# Mutating a minibinder against glucose-6-phosphate isomerase

The target is a bacterial glucose-6-phosphate isomerase.

Target sequence: MNLTQPFVTEIDFASGQLSPARHVYQRRLSDMPGYYADADAVERTFANEGDRLIYEVQSVVLPADEGQLPHCTTRILPGRIGAEYHMTKGHFHARREQGEVYFGLSGQGMLLLQTADGKTSVQPIKAGTAAYVPPYWAHRTVNIGAEDFVFFCVWTAEAGHDYATIERDGFRKLIVLRDGQPTIIDNPKFI

Starting binder: RRGILNSPAAKERARRKERLEELAKELAYAEYERRNPGSDILDRIELVAIVDRYAAEFAKLPY

In silico complex, binder last:
Amino acid sequence: MNLTQPFVTEIDFASGQLSPARHVYQRRLSDMPGYYADADAVERTFANEGDRLIYEVQSVVLPADEGQLPHCTTRILPGRIGAEYHMTKGHFHARREQGEVYFGLSGQGMLLLQTADGKTSVQPIKAGTAAYVPPYWAHRTVNIGAEDFVFFCVWTAEAGHDYATIERDGFRKLIVLRDGQPTIIDNPKFI
Amino acid sequence: RRGILNSPAAKERARRKERLEELAKELAYAEYERRNPGSDILDRIELVAIVDRYAAEFAKLPY
Repeated sequence: MNLTQPFVTEIDFASGQLSPARHVYQRRLSDMPGYYADADAVERTFANEGDRLIYEVQSVVLPADEGQLPHCTTRILPGRIGAEYHMTKGHFHARREQGEVYFGLSGQGMLLLQTADGKTSVQPIKAGTAAYVPPYWAHRTVNIGAEDFVFFCVWTAEAGHDYATIERDGFRKLIVLRDGQPTIIDNPKFI
Repeated sequence: RRGILNSPAAKERARRKERLEELAKELAYAEYERRNPGSDILDRIELVAIVDRYAAEFAKLPY
């Protein structure tokens, strides 16, 4: 086991850029098959614009050893697929007993939370909001604003990610534009 | 490109991409340890560079 030296990371709150060392990955429309309720809107968006960038993640790279605290920024671009706002895929932690902290840096967003038995919670996030994701809650983050939504996350290295459960089951709630306002609606999949 | 984004093949490509992203980190840790045997001190800049190289190579793979 290698000793990790203490370090700092500078964060640009508007872009989410981490410096000096970070790994960057992106999620585009093609990376999110089946995630948006309006499949025709997905196809129209691709036909008109190509493979639209939905969000980007910049993370530190740390050993996966117990006690390490990986952290990242995520920048979700403004926009919608049909009526549904841009969002992260959403996931449970692979080790369900692990929590996570979210901290808003800029823009306007919502954190959508759900347990395996269907309890839900939606929490608005803006600059200065610290949101706690407890053990056993799947979580998805949504940009409801007109600008980039940027937030910071820290979690335990042993938590891992389980995308498959949400890919299969989805969230019981969707966040859509309705009557000019971000609106939480029931997911038609559960009707 | 009718229906290509939500097809079973599209779903499998997205899952494969996520698996490769995790594999890139696993291979990077293994390669880092081979380059730095017996080291108790982690060089984060070197480790990130190795992760980025595997990620870039995997991004070039078909589908």

Nothing here has been measured; every structure and every effect on binding is a model's prediction.

## Round 1: Position 1

Predicted binding with R to V at position 1 worsens sharply against the starting design, our first baseline. The binder's R1 begins the N-terminal loop and only grazes target E43, yet with valine the model cannot place the binder reliably. Losing a positive charge near that glutamate may matter, but so slight a contact hardly explains the drop.

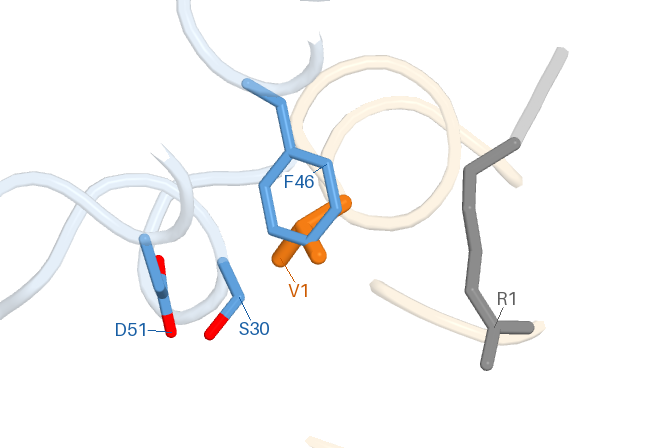
R to V at position 1, overlaid on the baseline pose near target S30, F46 and D51, with the old side chain gray, the new one orange and target residues blue. Throughout, dashed lines are the polar contacts of just the one model drawn; only those that persist from model to model count as bonds in the text.

## Round 2: Position 41

The model estimates that I to Q at position 41 greatly diminishes binding. The binder's I41, in the loop between the helices, rests against target Q5, and the glutamine variant has no dependable pose. A flexible polar side chain is probably a poor substitute for that compact hydrophobic contact.

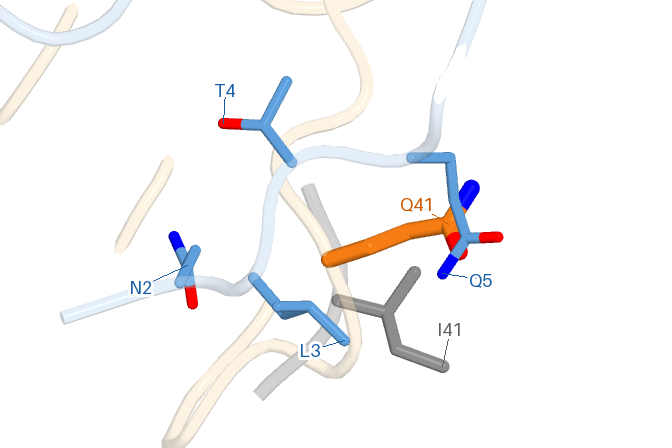
I to Q at position 41, overlaid on the baseline pose beside target N2, L3, T4 and Q5.

## Round 3: Position 5

All told, the variant with L to I at position 5 is predicted to bind far more weakly. From the N-terminal loop, the binder's L5 nestles among target L29, S30, V42, E43 and F46, and its backbone hydrogen-bonds to E43. With isoleucine, no convincing complex emerges. Both residues are hydrophobic, so I suspect shape: isoleucine branches nearer the backbone and may fit this patch badly.

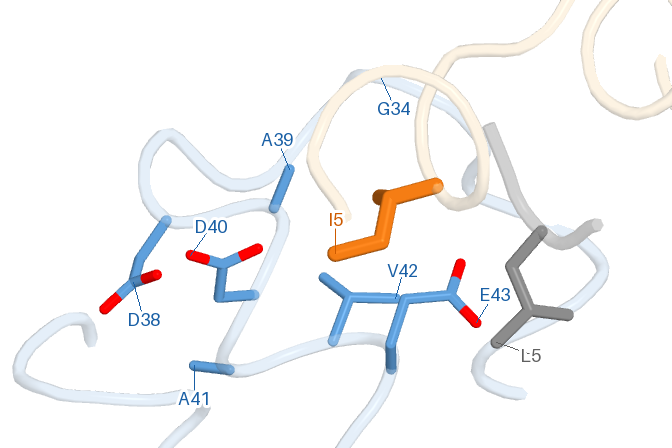
L to I at position 5, overlaid on the baseline pose near target G34, A39, V42 and E43.

## Round 4: Positions 29 and 41

Modelled binding with Y to L at position 29 and I to T at position 41 falls steeply. In the baseline, Y29 on helix 1 lies against target L62 and P63 and hydrogen-bonds to the L62 backbone. Leucine cannot make that bond, and threonine offers target Q5 less hydrophobic surface than isoleucine. The variant's placement is uncertain, and either mutation could be responsible.

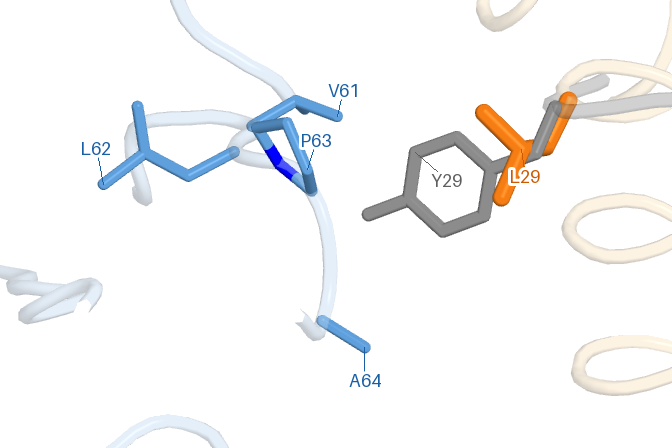
Y to L at position 29, overlaid on the baseline pose beside target V61, L62, P63 and A64.

## Round 5: Positions 11 and 15

By the model's estimate, K to V at position 11 with R to F at position 15 severely weakens binding. Both sit on helix 1, where K11 leans on target P33 and R15 forms a salt bridge with target E167. The variant has no trustworthy pose to inspect, but valine has less reach and phenylalanine has no charge, so both contacts could suffer.

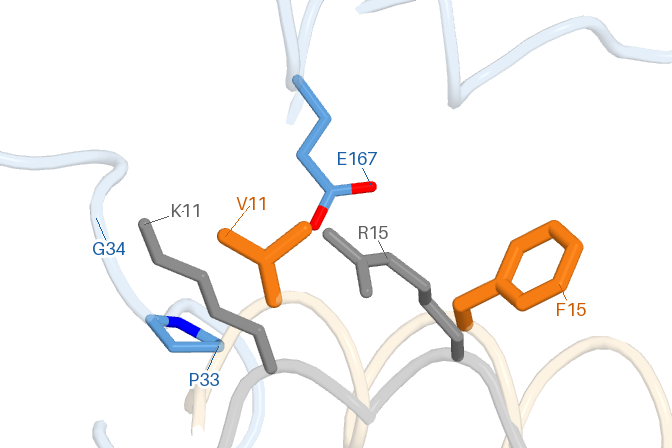
K to V at position 11 and R to F at position 15, overlaid on the baseline pose near target P33, G34 and E167.

## Round 6: Position 15

The variant with R to Y at position 15 is expected to bind much more weakly. This time the binder keeps K11, and it still finds no clear seat on the target. Tyrosine can hydrogen-bond but cannot replace the salt bridge to target E167, which suggests that the charge pair matters.

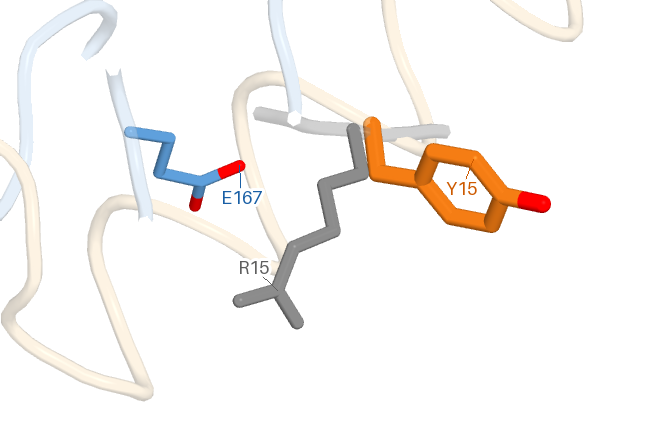
R to Y at position 15, overlaid on the baseline pose beside target E167.

## Round 7: Positions 2 and 15

Computed binding with R to G at position 2 and R to P at position 15 worsens drastically, so the starting design remains the baseline. The binder's R2, in the N-terminal loop, has no lasting target contact, while proline removes the bridge to target E167 and may distort helix 1. I cannot separate the two mutations, but every replacement of R15 so far leaves the pose unresolved.

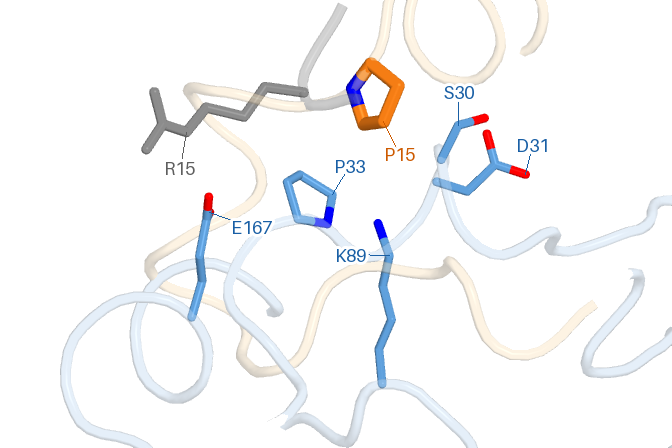
R to P at position 15, overlaid on the baseline pose near target D31, P33, K89 and E167.

## Round 8: Positions 18 and 29

The model estimates that E to D at position 18 with Y to M at position 29 boosts binding, and this pair of helix 1 mutations enters the baseline. The binder's E18 pairs with target K89 and touches Y163; the shorter D18 gives up Y163 but forms salt bridges with both target R27 and K89. Nearby, the binder's E21 leaves R27 to hydrogen-bond with target H23 and lie against Y25, and the binder's K17 no longer sits close to the like charge of R27.

Meanwhile, the binder's M29 loses the tyrosine's contacts and merely brushes target N2. The tidier charge network seems the likelier source of the gain, but neither mutation is tested alone.

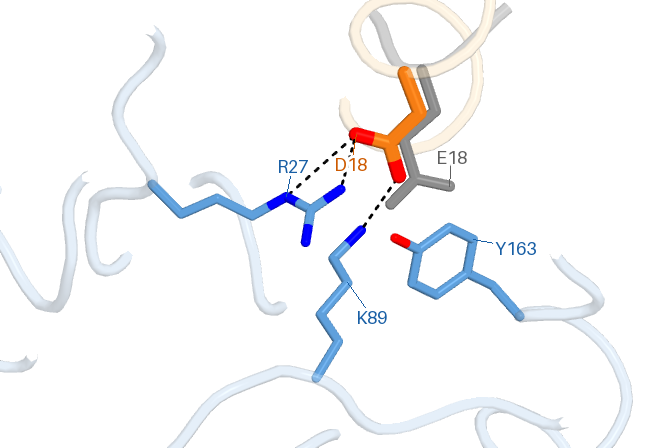
E to D at position 18, with target R27, K89 and Y163.

## Round 9: Position 10

Overall, the variant with A to S at position 10 is predicted to bind about as well as the new baseline. Either residue on helix 1 only skims target P33, and the hydroxyl gains no target partner. The binder's M29 settles against target P63 without evident benefit, and alanine stays.

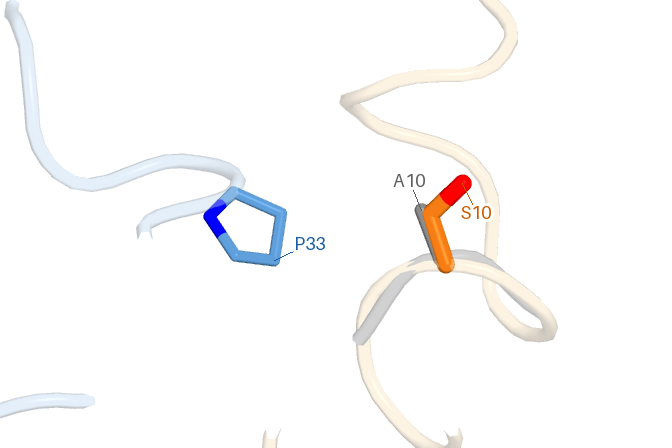
A to S at position 10, beside target P33.

## Round 10: Positions 5 and 10

Predicted binding with L to M at position 5 and A to V at position 10 holds, and neither is kept. Methionine preserves leucine's contacts with target S30, V42, E43 and F46, including the backbone hydrogen bond. Its unbranched chain may adapt where isoleucine's cannot. Valine makes fuller contact with target P33, and the binder's K17 gains a hydrogen bond to the target's Q26 backbone, but these bring no net advantage.

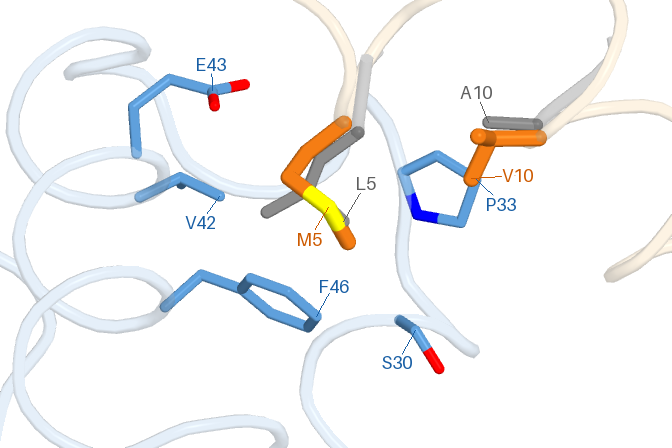
L to M at position 5 and A to V at position 10, with target S30, P33, V42, E43 and F46.

## Round 11: Position 51

In the model, V to D at position 51 greatly diminishes binding. The binder's V51, on helix 2, sits against target H23 and V61. Aspartate keeps the H23 contact and adds a hydrogen bond to it, but loses V61. The binder's E21 and D52 both lose their own bonds to that histidine, and its K17 is again near target R27. A charge at this partly hydrophobic spot probably upsets the surrounding network.

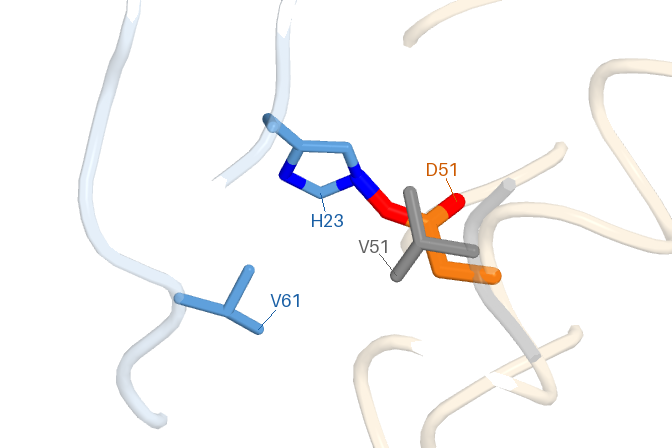
V to D at position 51, with target H23 and V61.

## Round 12: Position 22

On balance, the variant with E to I at position 22 is expected to bind no differently, and it is not kept. Neither side chain at this helix 1 site engages the target consistently, which may be why such a large chemical change is tolerated.

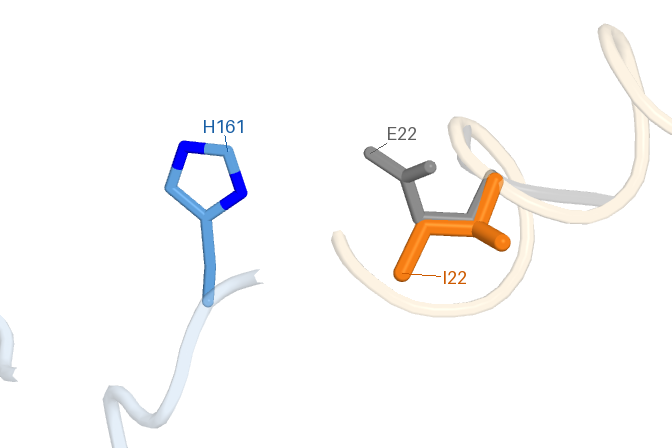
E to I at position 22, with target H161.

## Round 13: Position 40

Modelled binding with D to E at position 40 stays level, leaving the baseline unchanged. This residue in the connecting loop hydrogen-bonds to target L3, backbone to backbone. Glutamate keeps that bond, so the extra side-chain length seems to matter little.

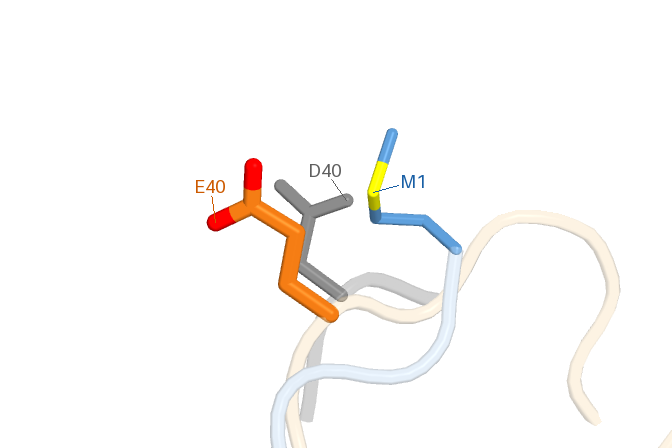
D to E at position 40, with target M1.

## Round 14: Position 52

The model estimates that D to N at position 52 strengthens binding, and it joins the baseline. The aspartate on helix 2 hydrogen-bonds to target H23. Asparagine keeps that bond and adds one to the target's R22 backbone, plausibly because an amide can donate as well as accept.

Elsewhere, the binder's R44 bonds to the backbone of target A21, its L42 pairs backbones with target Q5, and its I41 reaches target L3. The binder's V51 loses touch with target V61.

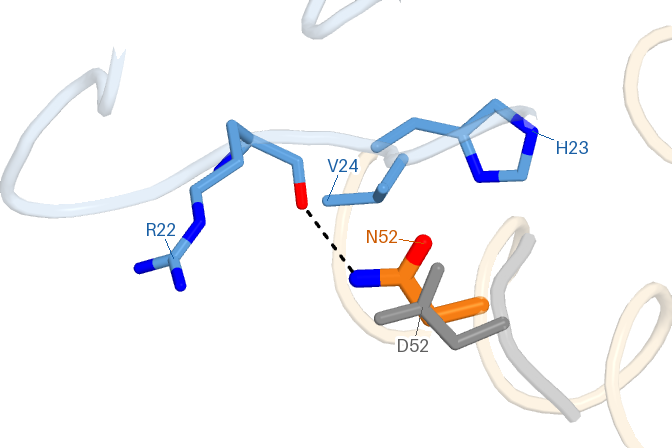
D to N at position 52, with target R22, H23 and V24.

## Round 15: Position 33

All told, the variant with E to R at position 33 is predicted to bind more strongly, and it becomes the baseline. Neither residue at this helix 1 position holds a persistent target contact, so the contacts do not explain the gain. Longer-range electrostatics or an effect on the binder's own fold is possible.

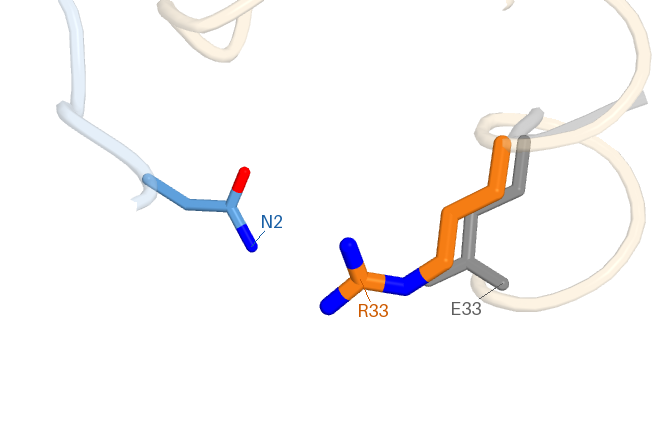
E to R at position 33, with target N2.

## What the predictions favor

The best design carries E to D at position 18, Y to M at position 29, E to R at position 33 and D to N at position 52. Its interface is confidently modelled, and its predicted binding is far better than the starting design's.

Final binder: RRGILNSPAAKERARRKDRLEELAKELAMAEYRRRNPGSDILDRIELVAIVNRYAAEFAKLPY

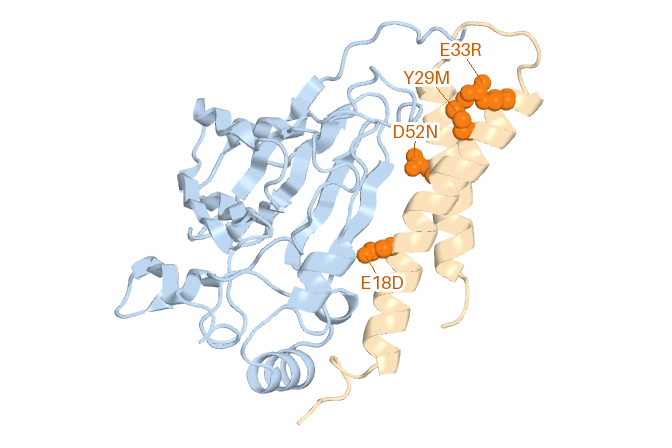
The whole final complex, with the target pale blue, the binder pale orange and the mutated side chains as orange spheres.

In the binder's N-terminal loop, the predictions favor leucine at position 5 against target V42 and F46, with methionine apparently tolerated. Along helix 1 they favor complementary charges: arginine at 15 for target E167, lysine at 17 for target D31, and aspartate at 18 for target R27 and K89, though that aspartate is only tested alongside methionine at 29. Arginine at 33 helps for reasons that remain unclear.

The connecting loop holds the target's N-terminus through backbone bonds at positions 40 and 42, with isoleucine preferred at 41. Helix 2 does best with hydrophobic valine at 51 and a neutral amide at 52, beside target H23. The predictions argue against isoleucine at 5, a polar residue at 41, an acid at 51, and giving up the arginine at either 1 or 15.